Scientist: The target is a Fur family transcriptional regulator from Sphingobacterium.

Target sequence: MEHMRIALQEDIHRLLQDYCIEQQLQYSRKRHIILDQILLQKDWIDAVDLWISMKRTVSVSCIYQTLRLFVSAGIVEKKMKEDRTKLFRIAIKPD

Starting nanobody, numbered sequentially along its chain: QVQLVESGGGLVQAGGSLRLSCAASGYTSSYKAMGWFRQAPGKEREGVAAMHSSVDTALYADSVKGRFTISRDKGKNTVYLQMDSLKPEDTATYYCAALPSFSSDSPSTQWGQGTQVTVSS

Every verdict on binding here is computed from a modelled interface, and the structures are models too; nothing is measured.

Take L99G + P100G + T109V first, all in CDR3. How does that mutant compare with the starting design?

Colleague: It is strongly disfavored by the calculation, so the starting design stays the incumbent. None of the three original residues has a steady contact with the target, and the mutant has no reliable placement. Lost contacts therefore can't explain the result. Two added glycines may make the loop too flexible, but that is only an inference.

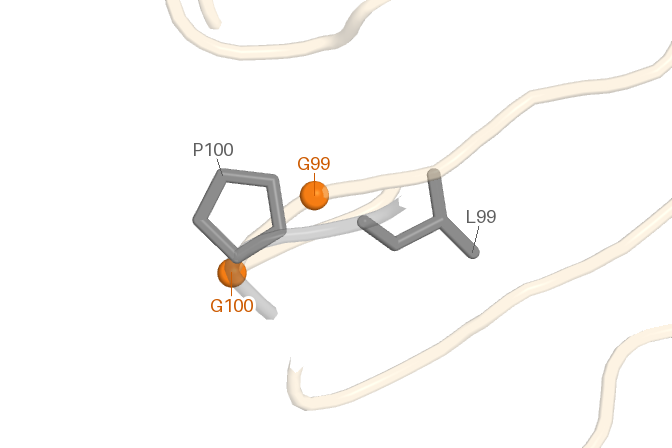
Close-up of L99G and P100G, old side chains gray and new ones orange, with no target residue near enough to be drawn. Each close-up shows one of several predicted models, with close polar atoms joined by dashes; a bond that most other predictions lack is treated as absent in the text.

Scientist: Next, T57H + S101K + S103L, one mutation in CDR2 and two in CDR3?

Colleague: Predicted binding is reduced, and the incumbent stands. In it, T57 packs on the target's L15 and hydrogen-bonds to its D18, S101 rests on G74, and S103 rests on A91. The model can't place the mutant with confidence, so no new contacts can be read. All three replacements are bulkier, and perhaps they crowd a close fit, though the trial can't say which matters.

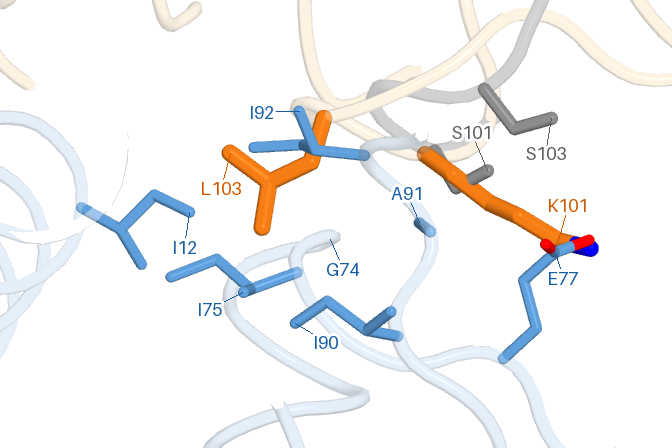
Close-up of S101K and S103L laid onto the earlier design's pose, with target residues including G74, E77 and A91.

Scientist: What about S54N + V55K in CDR2, together with F102L in CDR3?

Colleague: This mutant is predicted to bind much worse, so nothing is carried forward. The incumbent's V55 packs on target D18 and E22, while S54 only grazes Y19 and E22. F102 packs on L15, G74 and I92, and its backbone pairs with that of G74. None of this survives in a trustworthy pose. Losing the aromatic ring at 102 may contribute, but the three mutations can't be separated.

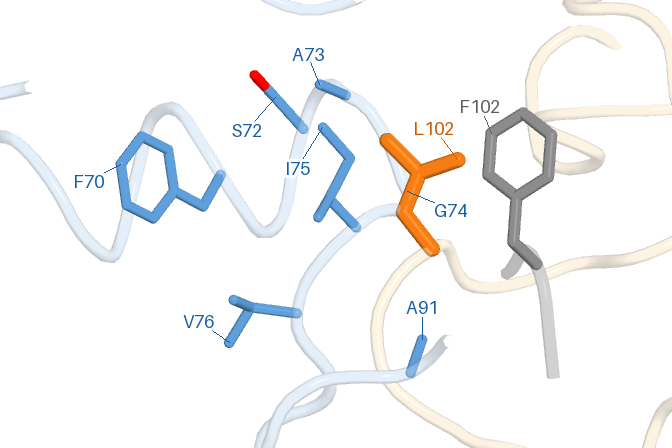
Close-up of F102L laid onto the earlier design's pose, with target residues including G74, I75 and A91.

Scientist: Then S103N + S106N + S108D, all in CDR3?

Colleague: Predicted binding is improved, and all three mutations join the incumbent. S103 touches only the target's A91; N103 keeps that contact, packs on E77 and hydrogen-bonds to it. N106 merely brushes E77, and D108 has no steady contact, as was true of S108. Asparagine's longer polar side chain plausibly suits E77, but the gain belongs to the group until N103 is tested alone.

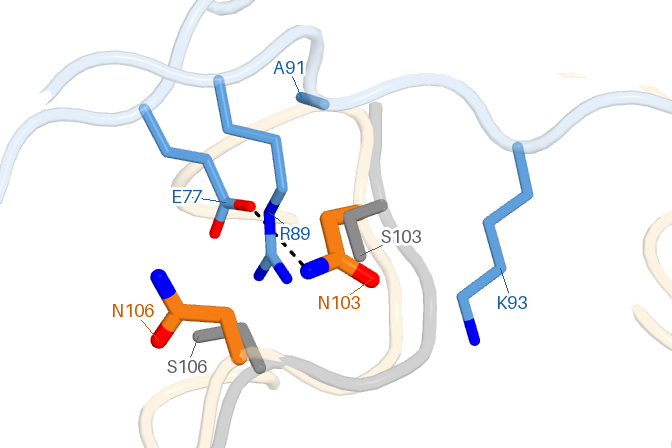
Close-up of S103N and S106N, with target residues E77, R89, A91 and K93.

Scientist: On that background, H52L + V55M in CDR2 and D105N in CDR3?

Colleague: The calculation disfavors it heavily; the incumbent is unchanged. There, H52 packs on target L15 and Y19 and hydrogen-bonds to the backbone of A73, V55 packs on D18 and E22, and D105 forms a salt bridge with K93. The mutant yields no dependable pose. Leucine can't hydrogen-bond through its side chain, and asparagine has no charge to offer K93, so either loss could matter.

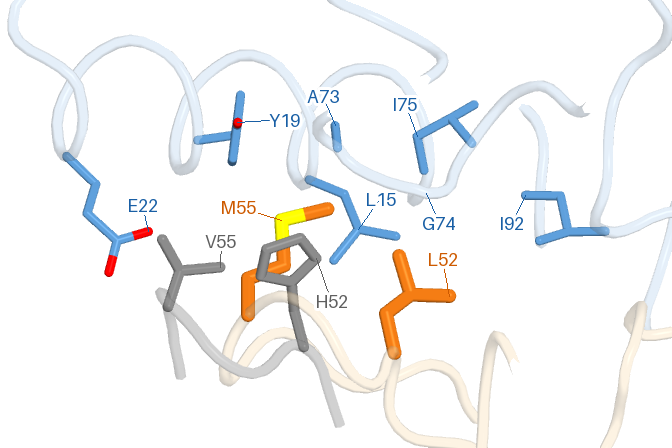
Close-up of H52L and V55M, with target residues including L15, Y19, E22 and A73.

Scientist: And F102Y + N103V + D105S, three neighbors in CDR3?

Colleague: It is predicted to bind worse, so the incumbent holds. Y102 reproduces every contact F102 had: L15, G74, I75 and I92 on the target, plus the backbone pairing with G74. V103 still packs on E77 and A91 but loses the hydrogen bond to E77, and S105 loses the salt bridge with K93. The pose shifts, with F37 now on M4 and L59 on I6. Those two lost polar contacts are the likelier cause, not the tyrosine.

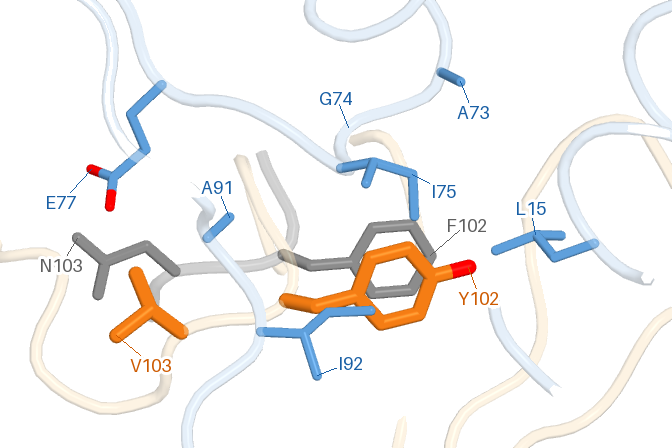
Close-up of F102Y and N103V, with target residues including G74, I75, E77 and A91.

Scientist: How does S54A + V55I in CDR2 with D105P in CDR3 fare?

Colleague: Predicted binding is reduced, and none of the three is kept. A54 packs on target Y19, and I55 reaches L15, D18, Y19 and E22, more than V55 did. P105, however, packs on M1 in place of the salt bridge with K93. The pose also moves: F37 and A50 gain M4 and L59 swaps D11 for I6, while T57 loses its hydrogen bond to D18 and K65 its salt bridge with D11. The extra packing probably doesn't repay the lost charge pairs.

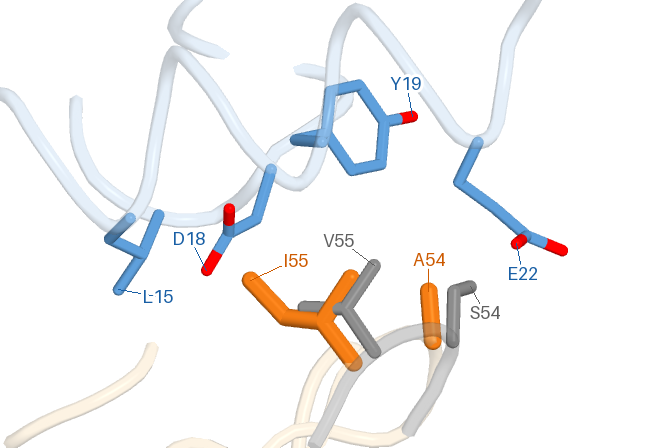
Close-up of S54A and V55I, with target residues L15, D18, Y19 and E22.

Scientist: Now a single mutation, H52N in CDR2?

Colleague: It is favored by the calculation, and N52 enters the incumbent. H52 packs on the target's L15 and Y19 and hydrogen-bonds to the backbone of A73. N52 gives up L15 but keeps Y19 and the hydrogen bond. A smaller side chain that stays polar seems to suit this spot, and since nothing else changes, the improvement is its own.

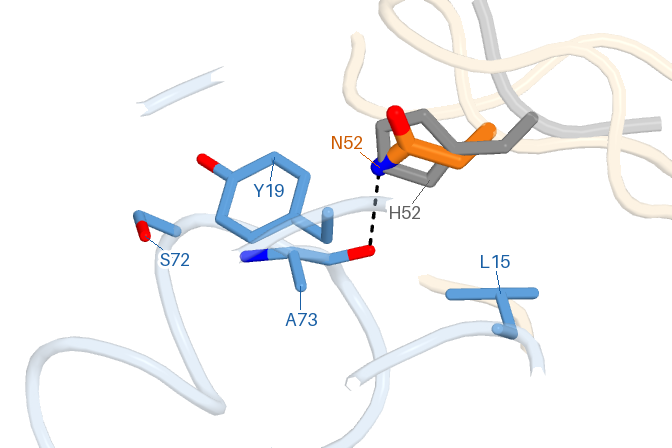
Close-up of H52N, with target residues L15, Y19, S72 and A73.

Scientist: Another single one: S101D in CDR3?

Colleague: Predicted binding is sharply reduced, and S101 remains. In the incumbent it packs on target G74 and E77 and hydrogen-bonds to E77. With aspartate there, the model finds no convincing pose. Aspartate and glutamate both carry negative charge, so repulsion is a reasonable inference.

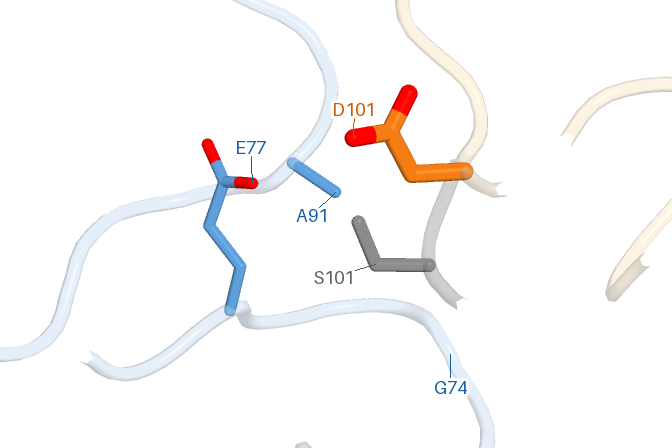
Close-up of S101D, with target residues G74, E77 and A91.

Scientist: V55T on its own, in CDR2? The two side chains are close in size.

Colleague: Even so, it is predicted to bind far worse, and V55 stays. Valine packs on the target's D18 and E22; threonine packs on Y19 and E22 in a shifted pose. N52 loses Y19 and D62 loses M4, while the backbone of A58 gains a hydrogen bond to R14. Threonine's added polarity may be unwelcome here, though these contacts only partly account for so large a drop.

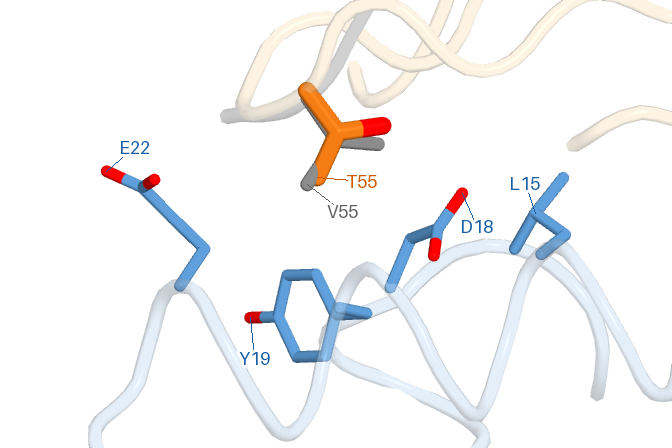
Close-up of V55T, with target residues L15, D18, Y19 and E22.

Scientist: Consider K32L + T57A + F102V, one mutation in each CDR.

Colleague: The calculation comes down hard against this one, leaving the incumbent alone. Its K32 packs on target G74, T57 packs on R14 and L15 and hydrogen-bonds to D18, and F102 covers L15, G74, I75 and I92 besides pairing its backbone with G74. The mutant has no pose worth reading. Alanine can't replace threonine's side-chain hydrogen bond, and valine lacks an aromatic ring; the trial doesn't divide the blame.

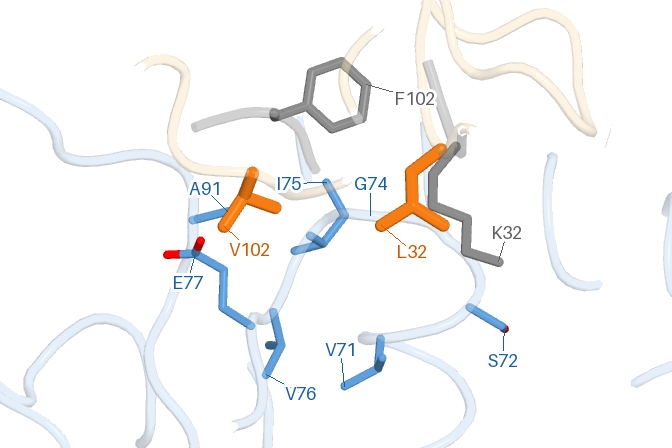
Close-up of K32L and F102V laid onto the earlier design's pose, with target residues including S72, G74, I75 and E77.

Scientist: What of S54A + S101T + F102Y? Two of these side chains have appeared before, in other company.

Colleague: This mutant is predicted to bind better and becomes the incumbent, with all three mutations. A54 packs on target Y19, as S54 did. T101 only skims G74, E77 and A91, without the hydrogen bond S101 made to E77. Y102 keeps G74, I75, I92 and the backbone pairing but drops L15. Elsewhere, K32 gains A73 and D62 trades M4 for a salt bridge with R5, while N52 loses Y19 and T57 loses R14. The new charge pair may help, but no single mutation can claim the gain.

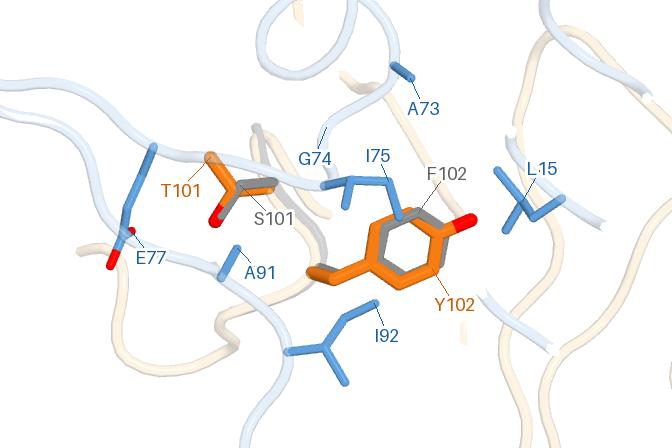
Close-up of S101T and F102Y, with target residues including G74, I75, E77 and I92.

Scientist: V55T + Y102F + D105A, then, with one mutation in CDR2 and two in CDR3?

Colleague: Predicted binding falls steeply; the incumbent remains. At stake are V55 on target D18 and E22, Y102 on G74, I75 and I92, and the salt bridge from D105 to K93. No reliable pose emerges. V55T alone was already strongly disfavored on an earlier background, and alanine removes the charge at 105, so this says little about phenylalanine versus tyrosine.

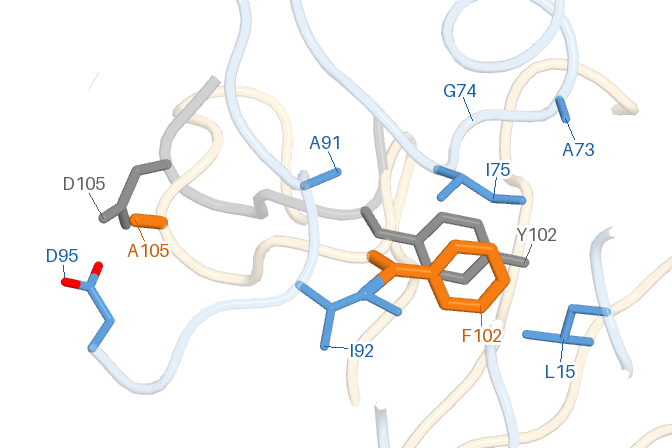
Close-up of Y102F and D105A, with target residues including G74, I75, I92 and D95.

Scientist: Next is K32P in CDR1, with N52G + T57G in CDR2.

Colleague: It is heavily disfavored, and nothing carries over. K32 packs on the target's S72, A73 and G74; P32 keeps only A73. G52 loses the hydrogen bond to the A73 backbone and touches nothing steadily. G57 hydrogen-bonds to D18 through its own backbone but no longer packs on L15, and A54 comes off Y19. Glycine has no side chain to fill these roles, which probably explains part of the drop.

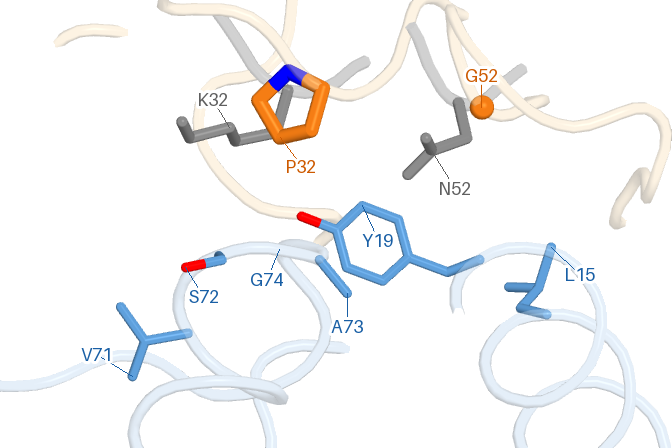
Close-up of K32P and N52G, with target residues including Y19, S72, A73 and G74.

Scientist: And K32Q + L59Y + N103D, one mutation per CDR?

Colleague: This is predicted to bind much worse, so the incumbent persists. Its K32 packs on target S72, A73 and G74, and L59 on D11 and I92. N103 packs on E77 and A91, hydrogen-bonds to E77, and pairs its backbone with that of A91. The mutant can't be placed confidently. Aspartate at 103 would set a negative charge near E77, one plausible problem among three mutations.

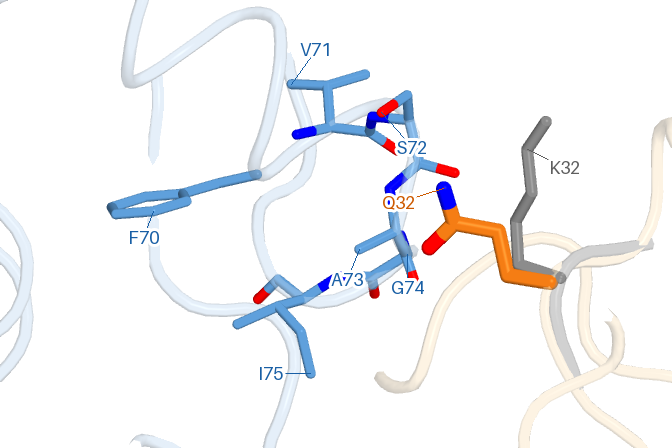
Close-up of K32Q laid onto the earlier design's pose, with target residues including S72, A73 and G74.

Scientist: K32R + V55M + P100Y keeps the positive charge at 32. What happens?

Colleague: Predicted binding is again greatly reduced, with no change to the incumbent. K32 packs on target S72, A73 and G74, V55 on D18 and E22, and P100 barely meets G74. The mutant's pose is too uncertain to interpret. All three new side chains are larger, so crowding is possible, but the contacts don't settle it.

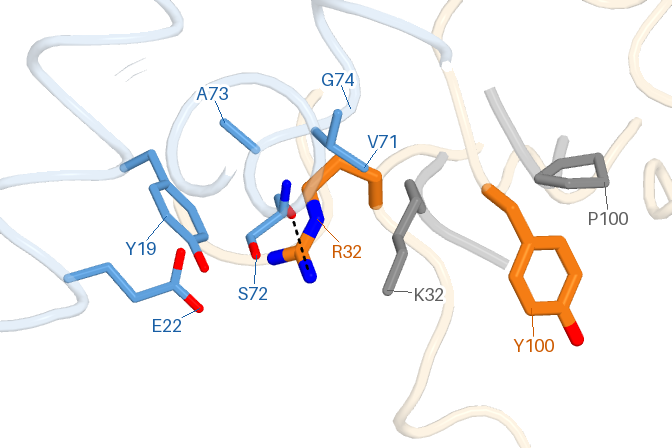
Close-up of K32R and P100Y, with target residues including E22, S72, A73 and G74.

Scientist: Last in this group of questions, N103S alone, in CDR3?

Colleague: It is disfavored by the calculation, so N103 stays. S103 keeps target A91 but loses E77 and the backbone pairing with A91. T101 picks up packing and a hydrogen bond to E77, and L59 gains I6, yet the salt bridges from D62 to R5 and D105 to K93 disappear. Serine's shorter side chain probably can't do asparagine's job. This isolates N103 as helpful on the present background.

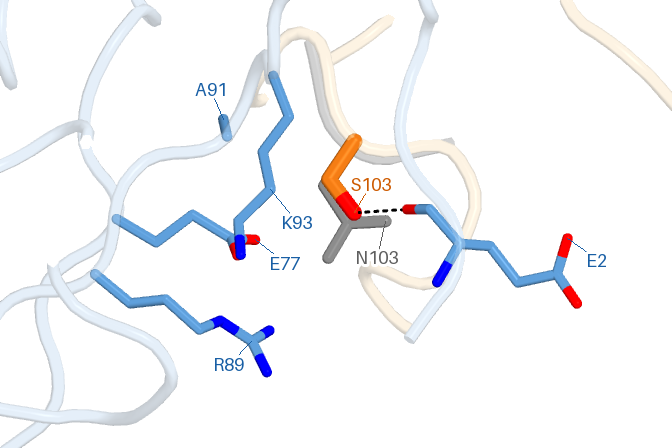
Close-up of N103S, with target residues E2, E77, R89, A91 and K93.

Scientist: Which design is the overall best, then?

Colleague: The mutant with H52N + S54A + S101T + F102Y + S103N + S106N + S108D. It is predicted to bind far better than the starting design.

Final nanobody: QVQLVESGGGLVQAGGSLRLSCAASGYTSSYKAMGWFRQAPGKEREGVAAMNSAVDTALYADSVKGRFTISRDKGKNTVYLQMDSLKPEDTATYYCAALPTYNSDNPDTQWGQGTQVTVSS

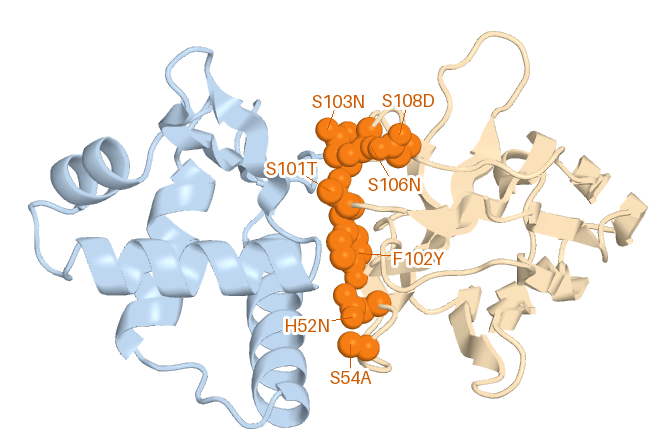
The whole final complex, target pale blue and binder pale orange, with side chains that differ from the start as orange spheres.

Scientist: So what does this target want from a binder?

Colleague: The predictions favor a small, nonpolar valine at 55, against target D18 and E22; threonine alone is strongly disfavored, while lysine, methionine and isoleucine fail only in company. At 52 they favor a compact polar side chain that hydrogen-bonds to the A73 backbone. Asparagine beats histidine directly, and leucine and glycine appear only in losing groups.

In CDR3, position 103 favors asparagine, which meets E77 and A91. Serine is worse by direct test; valine and aspartate lose in groups. Position 102 favors an aromatic ring against G74, I75 and I92, but tyrosine's edge over phenylalanine is unproven. At 101, small and uncharged looks safest, and aspartate beside E77 is one to avoid.

Aspartate at 105 pairs with K93, and every uncharged replacement sits in a losing group. The same caution covers K32, on S72 to G74, and T57, on L15 and D18: no replacement succeeds, but none is tested alone. K65 with D11 and D62 with R5 add charge pairs that are worth keeping, though neither residue is ever mutated. What N106 and D108 contribute remains open.